# A nanobody meets the helices of CutA

A methionine sits on a helix of CutA, a bacterial divalent-cation tolerance protein, offering a flexible, greasy side chain between acidic neighbours. Around it lies the site for the nanobody described here. All structures and binding effects were predicted by computation, and none is an experimental finding.

Target sequence: MSRDVEAIVVLMTAASREEAARIAEMLVGAHLAACVQILPEMESIYRWQGAVERAPEHLLLVKTTRANFDMLESEVRALHSYETPEIIALPIIAASAPYLEWLTASVLHQKHEKQMSEKSGV

Starting nanobody: QVQLQESGGGLVQAGSSLRLACAATGSISDFWGVGWYRQAPGKQRGMVAIIYDNGFLFYADSVKGRFTISRDNAKNTVYLQMNSLKPEDTATYYCHAASALEEDDLLRREDYWGQGTQVTVSS

Co-folded model of the target and the binder:
């Protein structure tokens, strides 16, 4: 990865398609993610309080950068119905250059890499 | 030094409207997001409405269609127009602003909160 954008895929679960859609809309609209893919309903099997449980859920594949992870996590936790939602990041170890450029341009930028722009209204 | 000051709260009957205002001492256009949260007794603080620096608006499902967030950069003020108020809207409403700060190649959120204004909706 050239200096020093670390693209990541964030895996998340949501309890319903409607919740997944609201999270996805917020993340893309707020520039915390370039893209969110919502997969069809799946079955999650996990241990909870000593028992094996099953629940229907939706997996979200979130494309963003490492620099955005902390803000992304905070916004998702504030919106999510689960108290402890699954939010885990995997590195993108290689990506086509045009895709990586688009991903980077679509999310919040560190000031060092920021395009020059002037804000209006002061 | 960012300071946020809310106004416009009060006691109203169900079905009424109120307009909250939040005046900031810094430029609100410099924040990544500015908006409103609310907290009823015994509940966690929850998002009501946010306006992001690119103009994207995001609302809690419970207020969508009834509340409208807006900003006036010249007055450095964010507004929440609350229509068709319900008793369930009773809460302390807080103005909130967030900036994105660079630290060690990461973006970190810095949060600023107002002191809150009470909205009470009677039936």
């Amino acid at each position: 990865m050239s200096r020093d954008v670390e693209a990541i895929v964030v895996l998340m679960t949501a309890a319903s398609r409607e919740e997944a859609a609201r999270i996805a809309e917020m993340l893309v609209g707020a520039h915390l993610a370039a893209c969110v893919q919502i997969l069809p309903e799946m079955e999650s099997i996990y241990r909870w309080q000593g028992a094996v449980e099953r629940a229907p859920e939706h997996l979200l594949l979130v494309k963003t950068t490492r620099a955005n992870f902390d803000m992304l996590e905070s916004e998702v936790r504030a919106l999510h119905s689960y108290e402890t939602p699954e939010i885990i990041a995997l590195p993108i170890i290689a990506a086509s250059a045009p895709y990586l450029e688009w991903l980077t341009a679509s999310v919040l930028h560190q000031k060092h890499e920021k395009q020059m722009s002037e804000k209006s209204g002061v | 030094q960012v300071q946020l000051q809310e106004s416009g709260g009060g006691l109203v009957q169900a079905g009424s409207s109120l307009r909250l205002a939040c005046a900031a001492t810094g430029s609100i256009s410099d924040f990544w997001g500015v908006g409103w949260y609310r907290q009823a007794p015994g509940k966690q603080r929850g998002m009501v409405a946010i306006i992001y620096d690119n103009g994207f608006l995001f609302y809690a499902d419970s207020v969508k269609g009834r509340f409208t967030i807006s900003r006036d950069n010249a007055k450095n003020t964010v507004y929440l127009q609350m229509n068709s108020l319900k008793p369930e809207d009773t809460a302390t409403y807080y103005c909130h602003a967030a900036s994105a700060l660079e630290e060690d190649d990461l973006l970190r959120r810095e949060d600023y909160w107002g002191q809150g204004t009470q909205v009470t909706v009677s039936s």

Numbering is sequential along each chain and follows no antibody scheme. In the starting model, that methionine, CutA's Met71, touched the nanobody's Trp32 in CDR1 and its Ala100 and Arg109 in CDR3. CDR2 lay along the target's stretch from Glu25 to His31. A script made each candidate by editing the current lead, the best design up to that point.

## CDR3 and CDR1 around the target's Met71

The first candidate, A100P, was a far poorer predicted binder than the start. The nanobody's Ala100 had rested against CutA's Met71, and with proline the complex could not be modelled reliably. Proline restricts the backbone and may have distorted CDR3, though there were no dependable contacts to check this against.

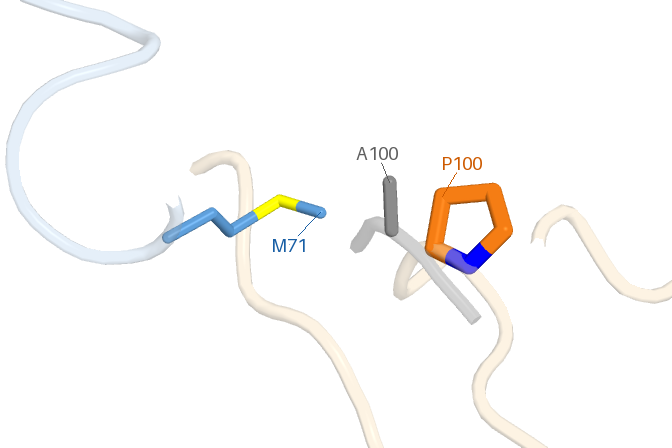
A100P overlaid on the earlier pose beside CutA's Met71, with the old side chain gray, the new one orange and the target blue. Throughout, dashed lines are the polar contacts of just the one model drawn; some don't hold up in repeat predictions, and the text doesn't count them.

W32F was predicted to stabilize the complex and became the current lead. Phenylalanine gave up tryptophan's hydrogen bond to the backbone of CutA's Ala30 but still met Ala30, Leu32, Met71, Glu75 and Leu108. The nanobody's Leu107 also reached the target's Met71. The smaller ring may simply have fitted this largely nonpolar patch more comfortably.

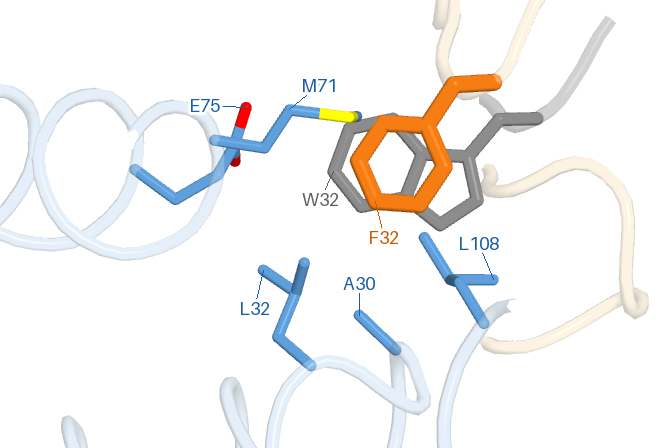
W32F among CutA's Ala30, Leu32, Met71, Glu75 and Leu108.

## CDR2 beside the target's His31

N54S left predicted binding about the same and was not kept. Like asparagine, serine hydrogen-bonded to the backbone of CutA's Gly29 and lay against His31, so either small polar residue seemed adequate. Elsewhere, the nanobody's Tyr52 gained contact with the target's Met26, while CDR3 lost polar links to its Gln110 and Asp70.

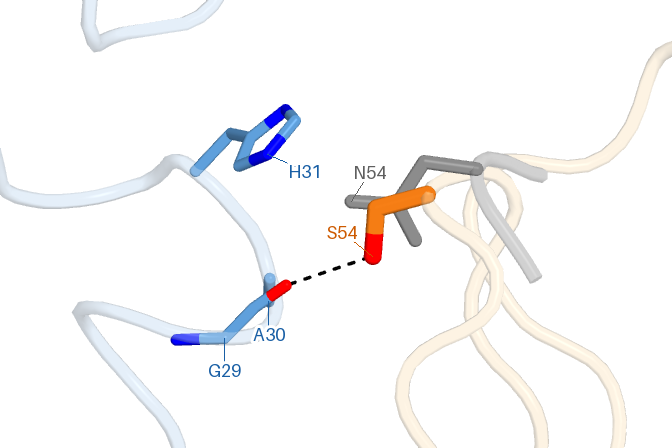
N54S beside CutA's Gly29, Ala30 and His31.

## CDR3 along the target's Ala67

Together, L106F+L107V were predicted to destabilize the complex greatly. The nanobody's residue 106 traded CutA's Arg66 and Gln110 for Asp70. Its residue 107 still touched the target's Met71 but lost Leu108, Gln110 and a backbone hydrogen bond with Ala67. Other CDR3 contacts went too, suggesting a shifted loop, although neither edit could be blamed individually.

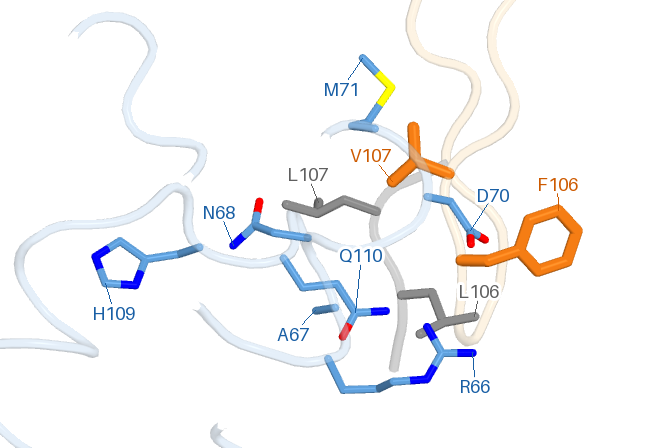
L106F+L107V with CutA's Arg66, Ala67, Asp70, Met71 and Gln110.

L107F made no appreciable difference to predicted binding, so the current lead stood. The ring preserved the backbone bond to CutA's Ala67, left Met71, and added packing against Ala67, Asn68 and His109. A lost salt bridge between the nanobody's Arg108 and the target's Asp70 may have offset the gains.

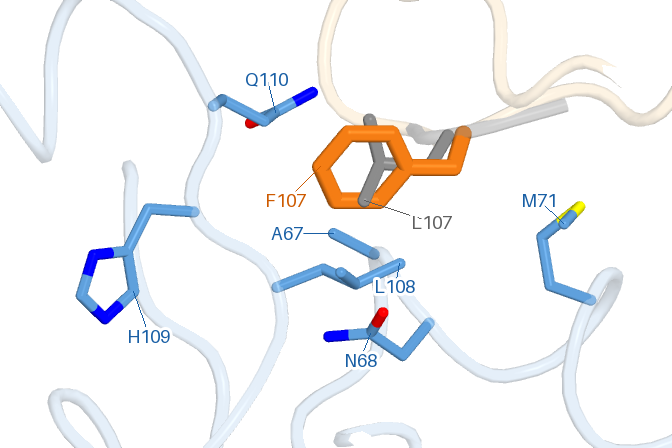
L107F among CutA's Ala67, Asn68, Met71, Leu108, His109 and Gln110.

## The CDR1 patch and the CDR3 flank

F32Y+R108Y gave a much poorer predicted binder. The nanobody's Tyr32 hydrogen-bonded to the backbone of CutA's Ala30 but no longer packed against Ala30 or Glu75. Its Tyr108 touched the target's Asp70 without the charge needed to replace arginine's salt bridge. Either change could have contributed.

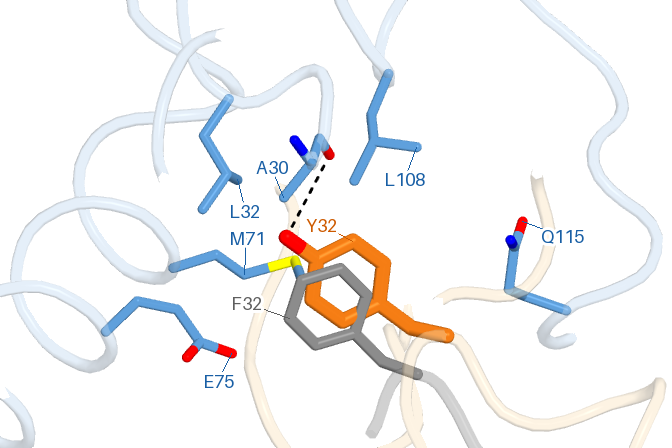
The F32Y edit of this pair, with CutA's Ala30, Leu32, Met71, Glu75 and Leu108.

With F32L+D105L, the prediction was a severely destabilized complex. The nanobody's Phe32 had been well surrounded, whereas its Asp105 only grazed the target. Removing an aromatic ring and a charge together left no trustworthy binding arrangement, so the cause stayed unresolved.

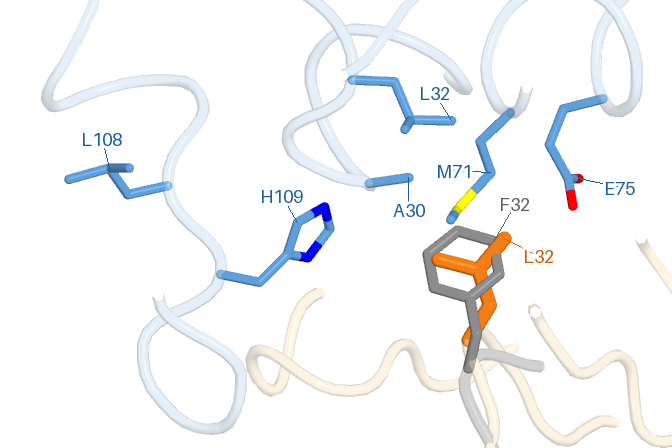
F32L with CutA's Ala30, Leu32, Met71, Glu75, Leu108 and His109.

F32Y alone was a poorer predicted binder than the current lead. Again, tyrosine gained the hydrogen bond to CutA's Ala30 and lost packing against Ala30 and Glu75. Tryptophan and tyrosine both made that bond and both trailed phenylalanine, suggesting that fit mattered more. The drop was milder than for F32Y+R108Y, implying that R108Y had added harm in that pair.

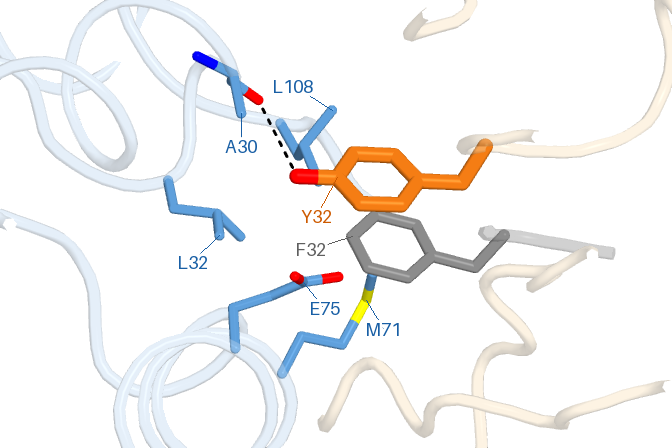
F32Y beside CutA's Ala30, Leu32, Met71, Glu75 and Leu108.

## CDR2 facing the target's Glu75

Y52R was predicted to destabilize the complex sharply. The nanobody's Tyr52 had leaned on CutA's Ala30 and hydrogen-bonded to Glu75. Arginine might seem a natural partner for that glutamate, but this candidate could not be placed with confidence. Perhaps a flexible, charged chain could not substitute for the ring's shape.

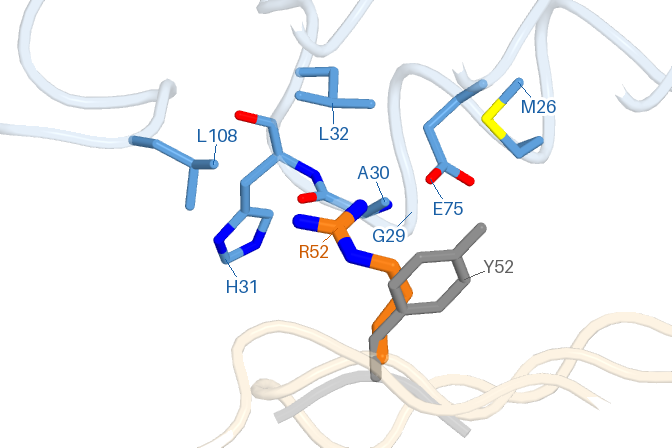
Y52R overlaid on the earlier pose, near CutA's Met26, Ala30, Leu32 and Glu75.

I50N was essentially neutral for predicted binding and was set aside. Both side chains only brushed CutA's Glu75, which may explain why a switch from nonpolar to polar was tolerated, despite some contact changes elsewhere.

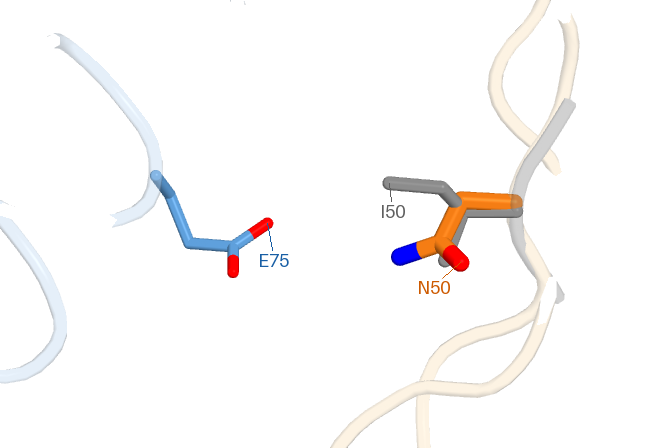
I50N near CutA's Glu75.

## CDR3 across the target's Met71 helix

A100R+R109P produced a better predicted binder, and both edits joined W32F in the current lead. The nanobody's Arg100 kept alanine's contact with CutA's Met71 and reached further, to touch and hydrogen-bond with His109. The nanobody's Pro109 surrendered arginine's salt bridge to the target's Glu75, but lay against Asp70 and Met71 as well as Ser74. Longer reach and a stiffer loop may have outweighed lost contacts with CutA's Leu108, Gln110 and Lys111, though neither edit was tested alone.

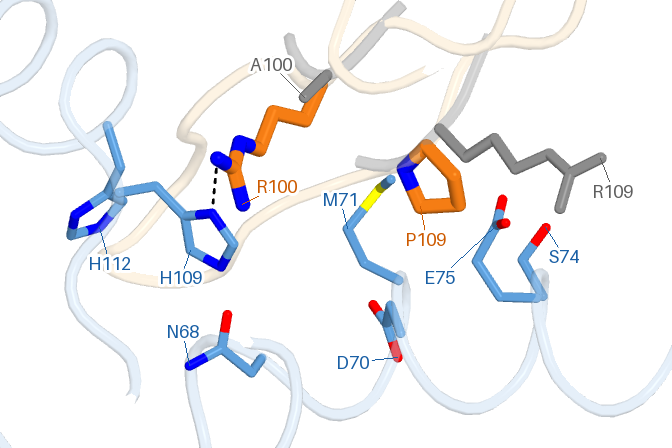
A100R+R109P with CutA's Asp70, Met71, Ser74, Glu75 and His109.

Tried on this background, L107F was predicted to stabilize the complex and was carried forward. Phenylalanine retained the packing and backbone bond with CutA's Ala67 and extended to Asn68. This time no salt bridge was lost, which may be why a previously neutral edit helped.

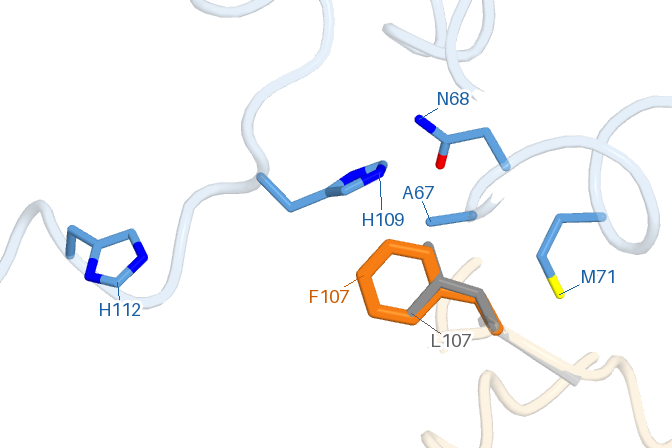
L107F with CutA's Ala67, Asn68, Met71, His109 and His112.

P109F made the nanobody a far poorer predicted binder. Phenylalanine touched the same target residues as proline, Asp70, Met71 and Ser74, so the contacts did not explain the drop. Proline's compactness or backbone constraint may have mattered.

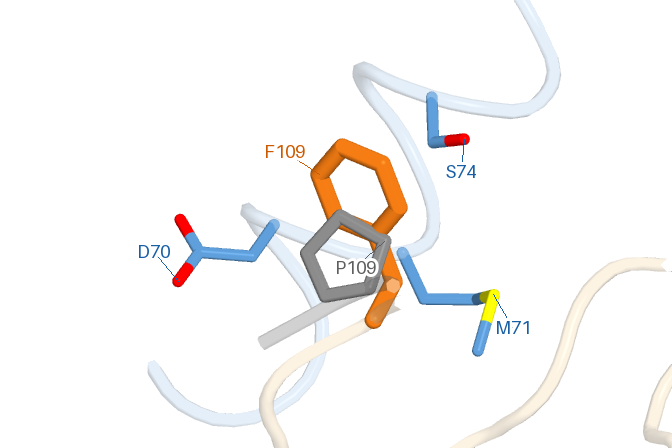
P109F against CutA's Asp70, Met71 and Ser74.

## The aromatic positions of CDR1 and CDR2

F32L+D111S was predicted to be strongly destabilizing. The nanobody's Phe32 had nestled among CutA's Leu32, Met71, Glu75 and His109, while its Asp111 scarcely reached the target's Ser74. No reliable complex emerged, as with the earlier candidate containing F32L. That cast suspicion on leucine, although it was never tried by itself.

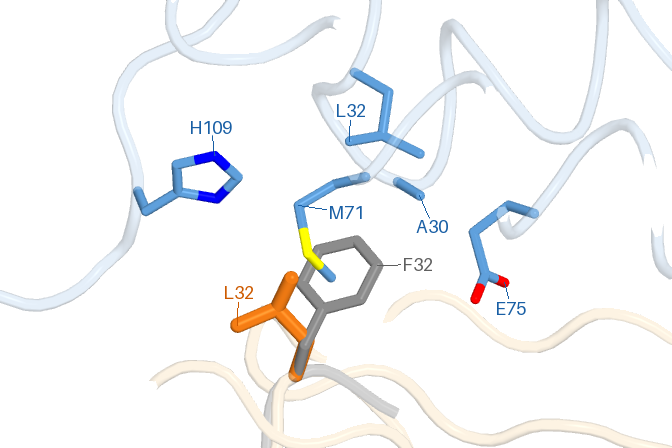
F32L overlaid on the earlier pose, among CutA's Ala30, Leu32, Met71, Glu75 and His109.

F56M yielded a much poorer predicted binder. Methionine kept contact with CutA's Gly29 but lost Glu25, and the nanobody's Asn54 stopped packing against the target's His31. New contacts elsewhere, with CutA's Met26 and His112, did not compensate. A flat ring probably covered this helix surface better than a flexible chain.

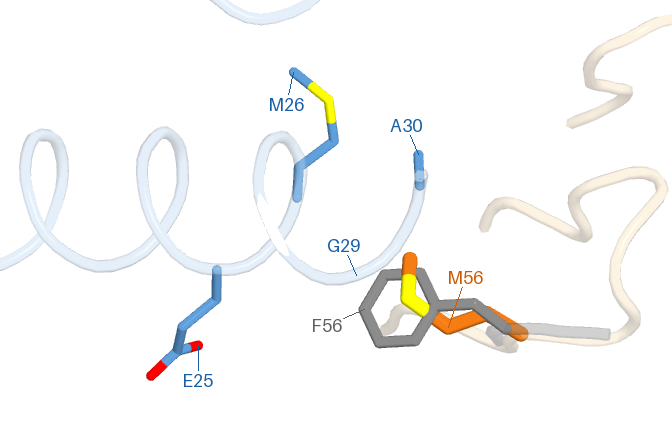
F56M beside CutA's Glu25, Met26, Gly29 and Ala30.

## The whole interface

The best design carried W32F+A100R+L107F+R109P. It was a far better predicted binder than the start, with a confidently modelled interface.

Final nanobody: QVQLQESGGGLVQAGSSLRLACAATGSISDFFGVGWYRQAPGKQRGMVAIIYDNGFLFYADSVKGRFTISRDNAKNTVYLQMNSLKPEDTATYYCHAASRLEEDDLFRPEDYWGQGTQVTVSS

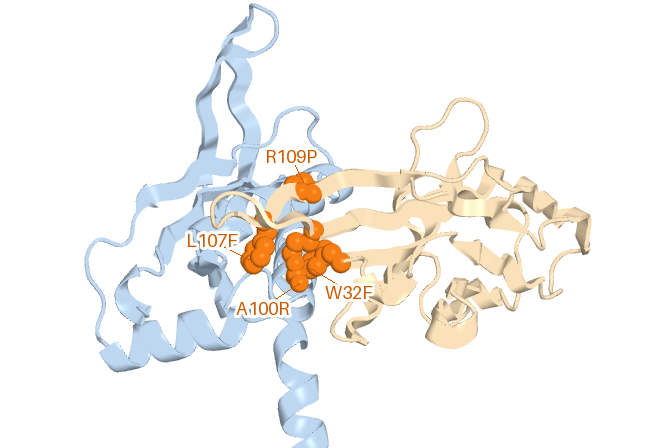
The final complex, with CutA pale blue, the nanobody pale orange and side chains that differ from the start as orange spheres.

The predictions favored aromatic packing around CutA's Met71 and Ala30. At nanobody position 32, phenylalanine was preferred over rings able to donate a hydrogen bond. In CDR2, the models favored keeping Tyr52 and Phe56, with a small polar residue at 54. The nanobody's Phe58 also contributed contacts but was never edited.

In CDR3, the favored combination was Arg100 reaching the target's His109, Pro109 lying against the Met71 helix and, with that pair present, Phe107 holding the backbone bond to CutA's Ala67. The predictions argued against proline at nanobody position 100, phenylalanine at 109, arginine at 52 and methionine at 56. They also disfavored paired edits that removed the ring at 32 or pulled CDR3 away from the target's Ala67.